# A nanobody against a glycine betaine transporter's binding protein

The site posed a mixed chemical problem: nonpolar helical surface lay beside charged side chains and loops with exposed backbone. A binder had to cover the greasy parts without stranding polar groups away from water. The target was an ABC-type glycine betaine transport system substrate-binding domain-containing protein from Enterobacterales, possibly a single domain of it.

Target sequence: MRLTSRLLGLLSATLLFTASVHAAPLILATKSFTEQHILSALTVQYLQKKGFQVQPQTNIATVISRNAMINKQVDMTWEYTGTSLIIFNHIKERMTPEQSYETVKRLDAKHGLVWLKPADMNNTYAFAMQRKRAEDEHINTMTF

Starting nanobody: EVQLVESGGGLVQAGGSLRLSCVASGITFGKRILAWYRQPPGNERDWVATIFKEITVSADSVKGRFTVSRDNAKNTLYLQMNSLEPEDTATYYCWDRKHKIWGQGTLVTVSS

Backbone model:
Amino acid sequence: MRLTSRLLGLLSATLLFTASVHAAPLILATKSFTEQHILSALTVQYLQKKGFQVQPQTNIATVISRNAMINKQVDMTWEYTGTSLIIFNHIKERMTPEQSYETVKRLDAKHGLVWLKPADMNNTYAFAMQRKRAEDEHINTMTF
Amino acid sequence: EVQLVESGGGLVQAGGSLRLSCVASGITFGKRILAWYRQPPGNERDWVATIFKEITVSADSVKGRFTVSRDNAKNTLYLQMNSLEPEDTATYYCWDRKHKIWGQGTLVTVSS
């Protein structure tokens, strides 16, 4: 009677440890300039402390990063909202930073991208993720 | 009114140490992304180190020698500089990313 209860408890504890080892790495596109490298390094450490594996890919040009995100080759990047608004979505109207962020967030959702704005960033620079990967990893905020 | 005031600079011999301070008023440092930059005489401002919560990153040129830290109770950002070299001579600035504000700077001179 007592031996069977102790065996079941040990088996349950063993199974819990194996589930956390198989998380696929998040691929972070990083452009070549200093601000990108700083934000990338912070993002890698932040997400690693939350239990994610993160693999930065450096020196990725803006257009290549965008296409790789849409095609699920890259999971996330830091991007200027103006770049997505003007270059990728072809909006030439002048907008406030708040309007630009909200417009980009809405339009890029059609491409399977989600935009997250950390609390400590203004609306001109924000974080974009591939939607399917964000949902799979349960990432819906960046609490910077 | 948000203000940043650096202090702790001075003249030091190569191999020496200094600790710089940046005291903030009008904001609470808390969970801010904060940085140290430096401007060598006659040159552009270069990034030194950044802190976010307990996470720090540093430029390769100072890695292992400089440590950024903060004391939220004192609303103060620190830069501990060890094993100083003449190439570290610069005016050092703290920077608050959210408000895009700089301090006035504190001069560090490292003699050989």
């Amino acid at each position: 009677m007592r031996l069977t209860s102790r065996l079941l408890g040990l088996l349950s504890a063993t199974l819990l440890f194996t589930a956390s080892v198989h998380a696929a790495p998040l691929i972070l596109a990083t452009k070549s300039f200093t601000e990108q490298h700083i934000l990338s390094a912070l993002t890698v450490q932040y997400l690693q402390k939350k239990g994610f594996q993160v693999q930065p890919q450096t020196n990725i040009a803006t257009v290549i990063s965008r296409n790789a995100m849409i095609n699920k080759q890259v999971d996330m990047t830091w991007e200027y909202t103006g770049t997505s608004l003007i270059i990728f979505n072809h909006i030439k109207e002048r907008m406030t930073p708040e309007q630009s962020y909200e417009t980009v967030k809405r339009l890029d959702a059609k491409h399977g991208l989600v935009w997250l704005k950390p609390a400590d960033m203004n609306n001109t620079y924000a974080f974009a993720m591939q939607r399917k990967r964000a949902e799979d990893e349960h990432i819906n905020t960046m609490t910077f | 009114e948000v203000q940043l005031v650096e202090s702790g600079g001075g003249l030091v011999q190569a191999g020496g140490s200094l600790r710089l301070s940046c005291v903030a008023s009008g904001i609470t440092f808390g969970k801010r992304i904060l940085a140290w930059y430096r401007q060598p005489p006659g040159n552009e401002r270069d990034w030194v180190a950044t802190i976010f919560k307990e996470i720090t990153v540093s430029a390769d040129s100072v890695k292992g020698r400089f440590t950024v830290s903060r004391d939220n109770a004192k609303n103060t950002l620190y830069l501990q500089m060890n094993s100083l070299e003449p190439e570290d001579t610069a005016t050092y600035y703290c920077w608050d990313r959210k408000h895009k504000i700089w301090g006035q700077g504190t001069l560090v001179t490292v003699s050989s």

All structures were modeled, so every effect on binding is a prediction, not a measurement. Numbering is sequential along each chain rather than by an antibody scheme, and edited positions always belong to the binder. Each mutant was compared with the parent, the best design up to that point.

## CDR2 and its neighboring loops

The first mutant carried E to D at position 54, where the CDR2 glutamate had rested against target K49. Computed binding was essentially unchanged, and the starting design remained the parent. The shorter acid formed a salt bridge with K49, perhaps too exposed to water to add much.

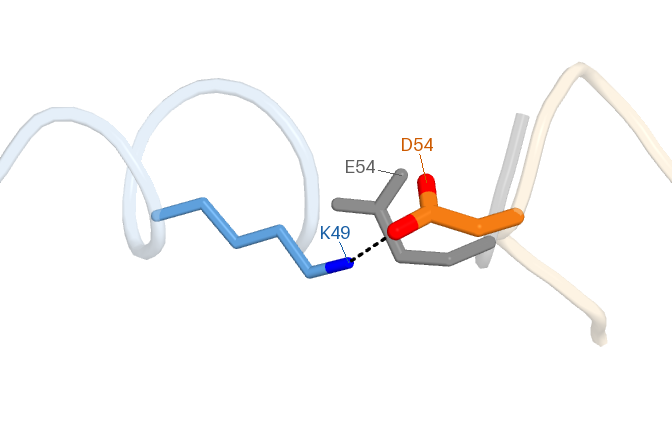
E to D at position 54 beside target K49, with the old side chain gray, the new one orange and target residues blue. Dashes in these pictures mark polar contacts in a single prediction; some don't hold up in repeat predictions, and the text doesn't count them.

Next came I to P at position 33, F to L at position 52 and K to V at position 98. The isoleucine had touched target L42 and hydrogen-bonded through its backbone to D120, the phenylalanine had met target F144, and the lysine had lain against D120. Computed binding fell sharply, and no reliable complex emerged. Proline lacks a backbone NH and leucine offers less surface than phenylalanine, but neither edit could be singled out.

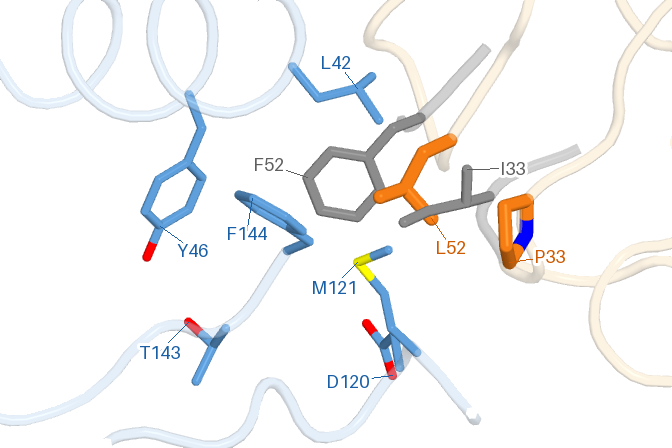
The edits at positions 33 and 52 near target L42, D120 and F144.

R to H at position 32, I to L at position 33 and I to V at position 55 were tried together. They altered, respectively, a salt bridge to target D120, the contact with L42, and packing against Q45, Y46 and K49. This mutant was a poorer predicted binder, with an uncertain placement. Losing the charge or shortening the side chain on the helix might have contributed.

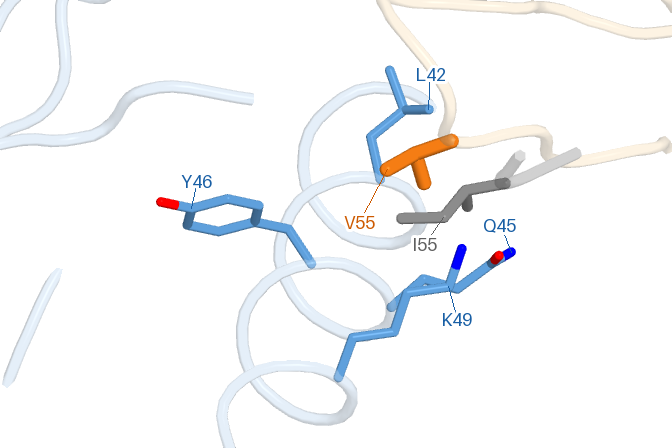
I to V at position 55 beside target Q45, Y46 and K49.

I to D at position 55 changed only the residue covering target Q45, Y46 and K49. It was predicted to be severely damaging, and the model found no convincing pose. Despite the nearby lysine, this spot probably needed nonpolar bulk, since burying a carboxylate costs it its water.

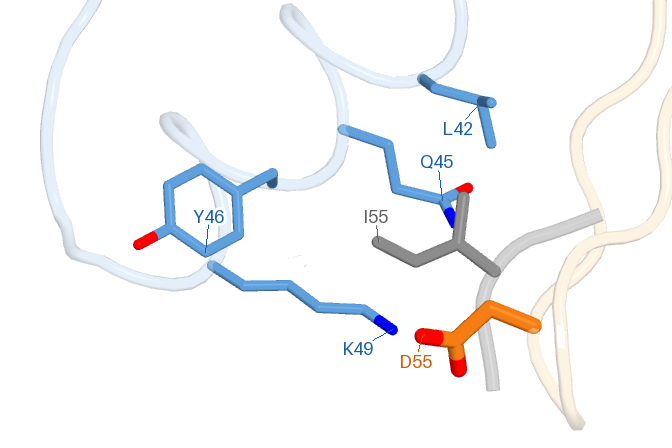
I to D at position 55 facing target L42, Q45, Y46 and K49.

Another mutant combined I to L at position 33, K to R at position 53 and I to L at position 55. The isoleucines had lain on the target helix at L42 and around Y46, while the lysine had hydrogen-bonded to the backbone of target T143. Computed binding went up, and this became the parent. Binder R53 formed a salt bridge with D120, which binder R32 gave up, and both packed against F144 and bonded to its backbone. Binder L55 covered Q45 and Y46, L33 only grazed the helix, and F52 gained target M121. Arginine's broad, multi-donor head offered a plausible explanation, though it was not isolated.

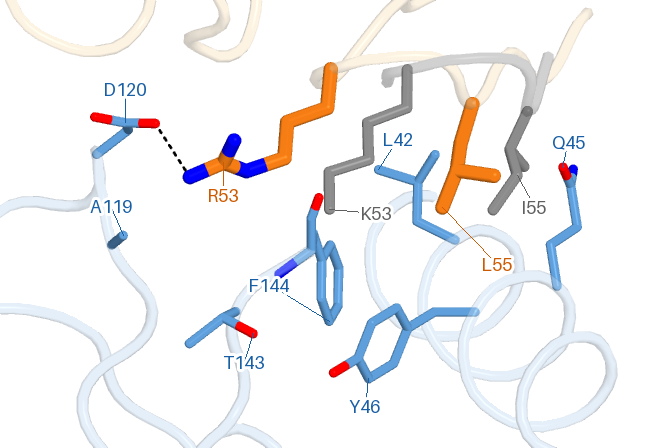
The edits at positions 53 and 55 among target Q45, Y46, D120 and F144.

K to N at position 31 accompanied L to Q at position 55 and T to Y at position 56. The lysine had brushed target D120, the leucine had covered Q45 and Y46, and the threonine's backbone had bonded to Q45. The set was predicted to impair binding greatly and gave no dependable structure. A polar residue at 55 echoed the earlier aspartate, although the bulky tyrosine could also have interfered.

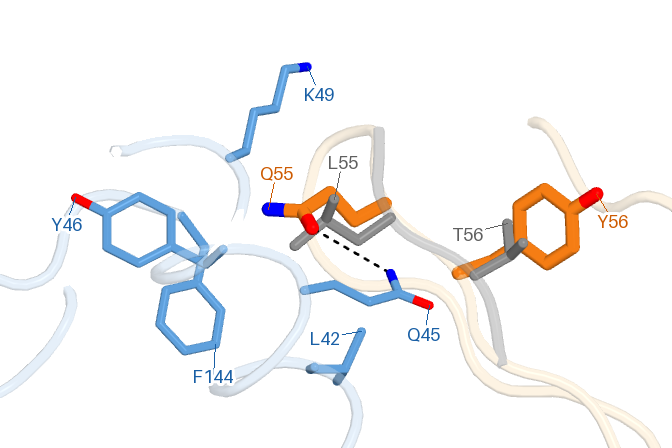
The edits at positions 55 and 56 near target Q45, Y46 and K49.

## CDR3 and the helical face

The following mutant had R to K at position 32, T to S at position 50 and R to L at position 97. These residues had touched target D120, I38 and E35, respectively, the last through a salt bridge. Computed binding dropped steeply, leaving the pose unresolved. Serine removed a methyl group near I38 and leucine removed polar groups from CDR3, but their effects were inseparable.

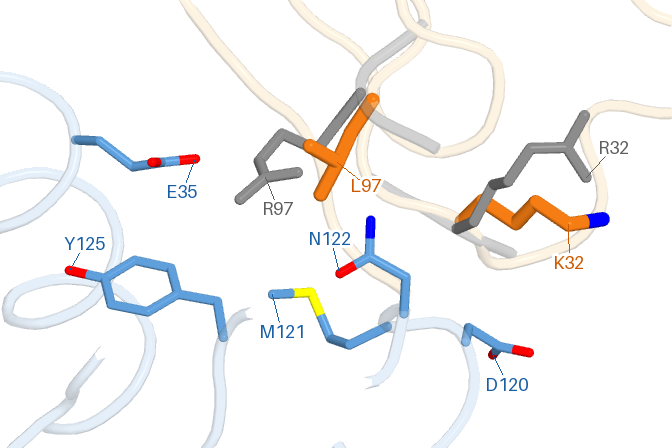
The edits at positions 32 and 97, laid onto the parent's pose, near target E35, D120 and N122.

T to L at position 50, E to V at position 54 and L to H at position 55 replaced residues that had contacted target I38, skimmed F144, and covered Q45 and Y46, respectively. The result was a poorer predicted binder. Binder L50 reached both I38 and L42, and framework Y37 picked up target T34 and I38. However, V54 made no lasting contact and H55 lay against F144 instead of the helix. Uncovering Q45 and Y46 may have outweighed the added packing.

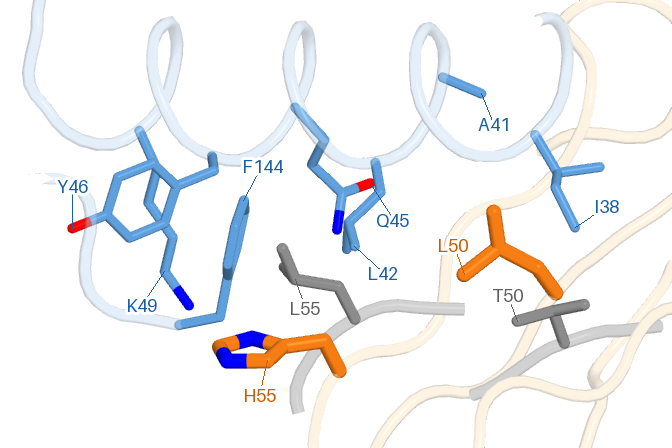
The edits at positions 50 and 55 beside target I38, L42, Y46 and F144.

R to N at position 97 was then made alone, replacing the CDR3 arginine paired with target E35. Computed binding rose substantially, and the mutant became the parent. Binder N97 nestled against target N122, made hydrogen bonds involving both residues' backbones, and also bonded to Y125. Binder R53 gained a bond to the T143 backbone, while L55 lost Q45. A compact amide, able to donate and accept, apparently suited this polar loop better than a long, flexible cation.

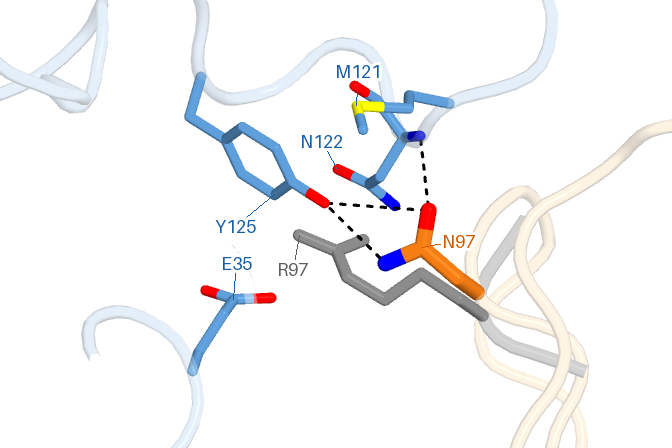
R to N at position 97 among target E35, M121, N122 and Y125.

## Around the target's A119 to N122 loop

L to V at position 33, R to H at position 53 and V to I at position 57 came together. The leucine had lightly touched target L39, L42, D120 and M121, and the valine had sat on A41 and L42. The arginine had engaged D120, F144 and the backbones of A119 and T143. Predicted binding was much weaker, with no trustworthy pose. Histidine, shorter and mostly neutral, probably could not reproduce that network, though the other edits might have mattered too.

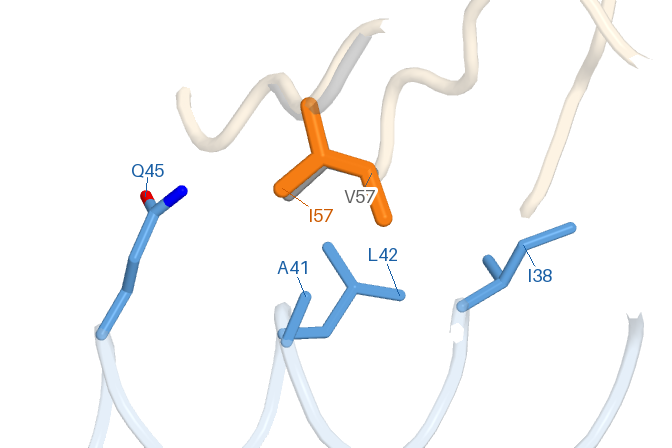
V to I at position 57, laid onto the parent's pose, beside target A41 and L42.

R to H at position 32, L to E at position 33 and K to D at position 98 shifted the binder's charge toward negative. The arginine and leucine had made only glancing contacts, including target D120, while the lysine had packed on M121 and bonded through its backbone to N122. The combination was predicted to be highly damaging, and the complex could not be placed reliably. Repulsion from D120 and burial of charge were both possible causes.

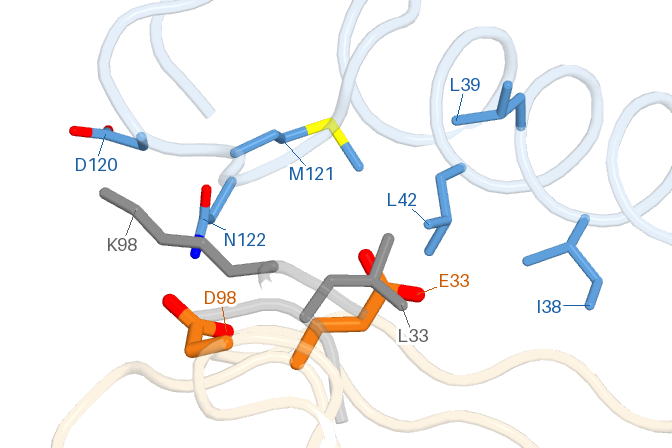
The edits at positions 33 and 98 near target L42, D120, M121 and N122.

The next mutant carried L to I at position 34, N to M at position 97 and K to R at position 100. The leucine had had no consistent target contact, the asparagine had bonded to target N122 and Y125, and the lysine had brushed N122 and T124. Computed binding went down. Binder I34 stayed out of contact, M97 packed against E35, L39, M121 and Y125, and R100 paired with E35. These gains seemingly failed to replace the amide's hydrogen bonds and the bond that binder K98 lost to N122.

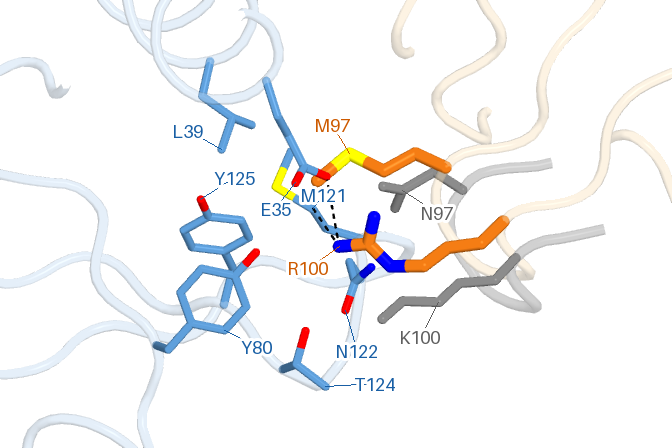
The edits at positions 97 and 100 near target E35, N122 and Y125.

F to Y at position 52 added a hydroxyl to the ring lying among target L42, D120, M121 and F144. This small edit was predicted to impair binding severely. The tyrosine kept most of the packing and bonded to the A119 backbone, but binder R53 lost its bond to T143 and K98 its bond to N122. Accommodating the hydroxyl may have pushed neighboring contacts out of register.

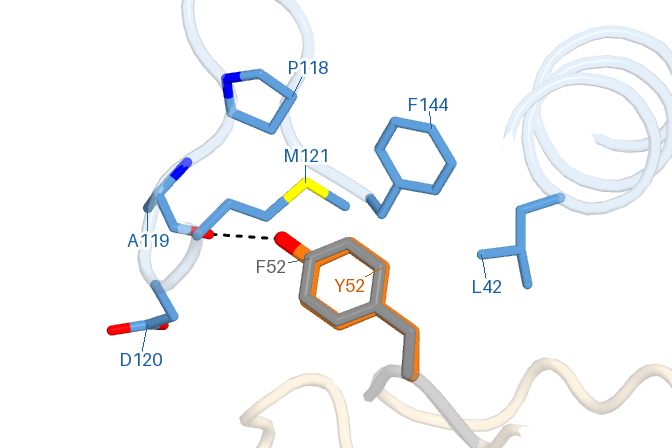
F to Y at position 52 among target L42, A119, M121 and F144.

## The rim and the nonpolar center

E to D at position 54 returned, with S to Y at position 58 and H to L at position 99. None of the old residues had touched the target consistently. The mutant was a better predicted binder and became the parent. Binder D54 formed a salt bridge with target K49, while Y58 and L99 stayed clear of the target. Elsewhere, binder L33, L55 and K100 settled against L42, Q45 and N122, respectively, though N97 lost the bond made by its own backbone. Since the aspartate alone had been neutral earlier, the contacts did not fully explain the gain.

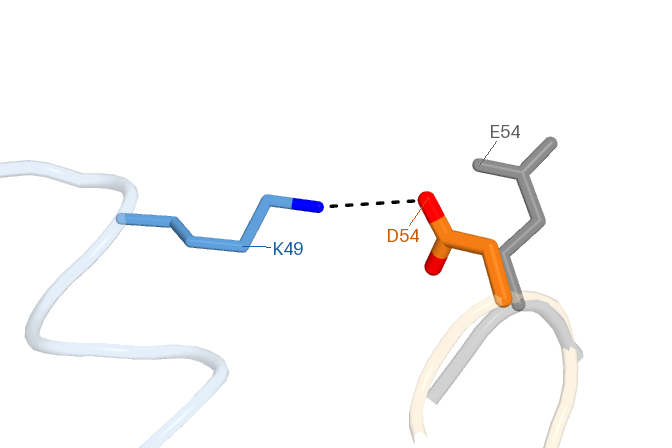
E to D at position 54 next to target K49.

F to I at position 52, N to M at position 97 and K to D at position 100 followed. The ring had contacted target L42, M121 and F144, the asparagine had bonded to N122 and Y125, and the lysine had rested on N122. Computed binding went far down. Binder I52 no longer reached M121, M97 offered only packing on M121, and D100 lost contact. Binder R53 also lost its bonds to A119 and D120, suggesting that the disruption spread beyond the edited residues.

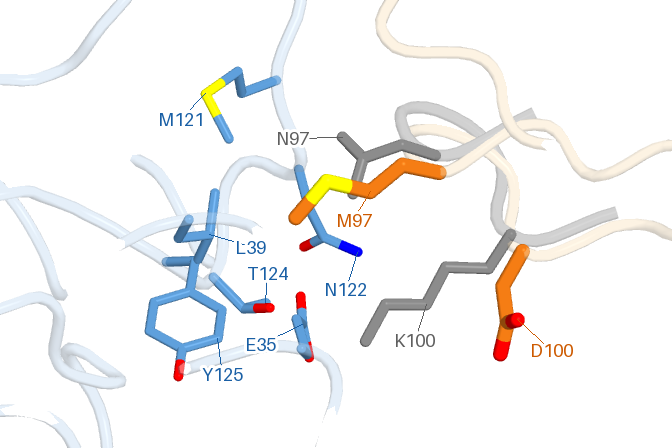
The edits at positions 97 and 100 near target M121, N122 and Y125.

L to E at position 33, alone this time, replaced the CDR1 leucine on target L42. It was predicted to be strongly damaging. The glutamate merely skimmed I38, L42, M121 and Y125, and binder K98 lost its hold on M121 and N122. These largely nonpolar surroundings probably offered little compensation for a dehydrated charge.

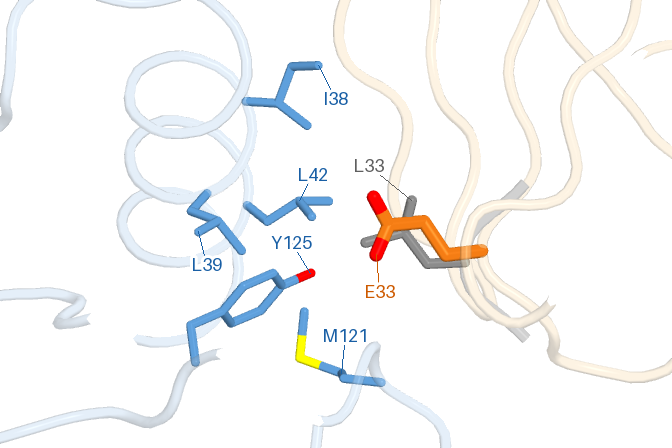
L to E at position 33 among target I38, L42, M121 and Y125.

L to I at position 33, T to V at position 50 and R to E at position 53 changed the residues on target L42, on I38, and between D120 and F144, respectively. This was a far poorer predicted binder. Binder I33 added a contact with F144 and V50 one with L42, but E53 made no stable contact, and F52 lost M121. Charge reversal beside D120 was the likeliest cause, though it was not tested alone.

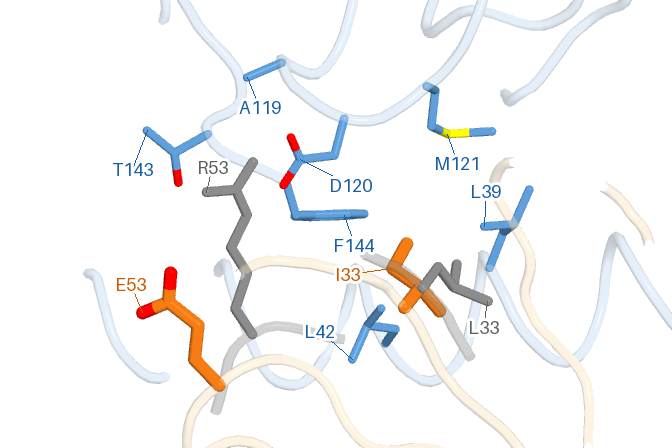
The edits at positions 33 and 53 near target L42, D120 and F144.

## What the target wants

The best design carried L33, R53, D54, L55, Y58, N97 and L99 in place of the starting residues. It was a far better predicted binder than the start, with a confidently modeled interface.

Final nanobody: EVQLVESGGGLVQAGGSLRLSCVASGITFGKRLLAWYRQPPGNERDWVATIFRDLTVYADSVKGRFTVSRDNAKNTLYLQMNSLEPEDTATYYCWDNKLKIWGQGTLVTVSS

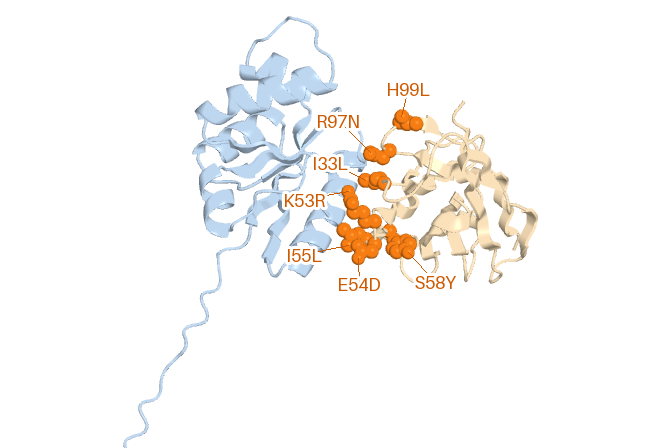
The whole final complex, with the target pale blue, the binder pale orange and side chains that differ from the start as orange spheres.

The predictions favor a nonpolar center, with binder L33, F52 and L55 gathered around target L42, F52 reaching M121 and F144, and L55 covering Q45 and Y46. Binder W47, T50 and V57 extend this cover along the helix, although their roles were never isolated.

Around that center, they favor well-fitted polar groups, most clearly a compact amide at position 97 for target N122 and Y125. The favored designs also had arginine at 53 for D120 and nearby backbone, and lysine at 98 against the same loop. An aspartate at 54 can pair with K49 but showed no predicted benefit alone.

The models argue against acids at 33 or 55 and a hydroxyl on the ring at 52. Less directly, they disfavor negative charge near target D120 and trading the hydrogen bonds at 97 for nonpolar bulk.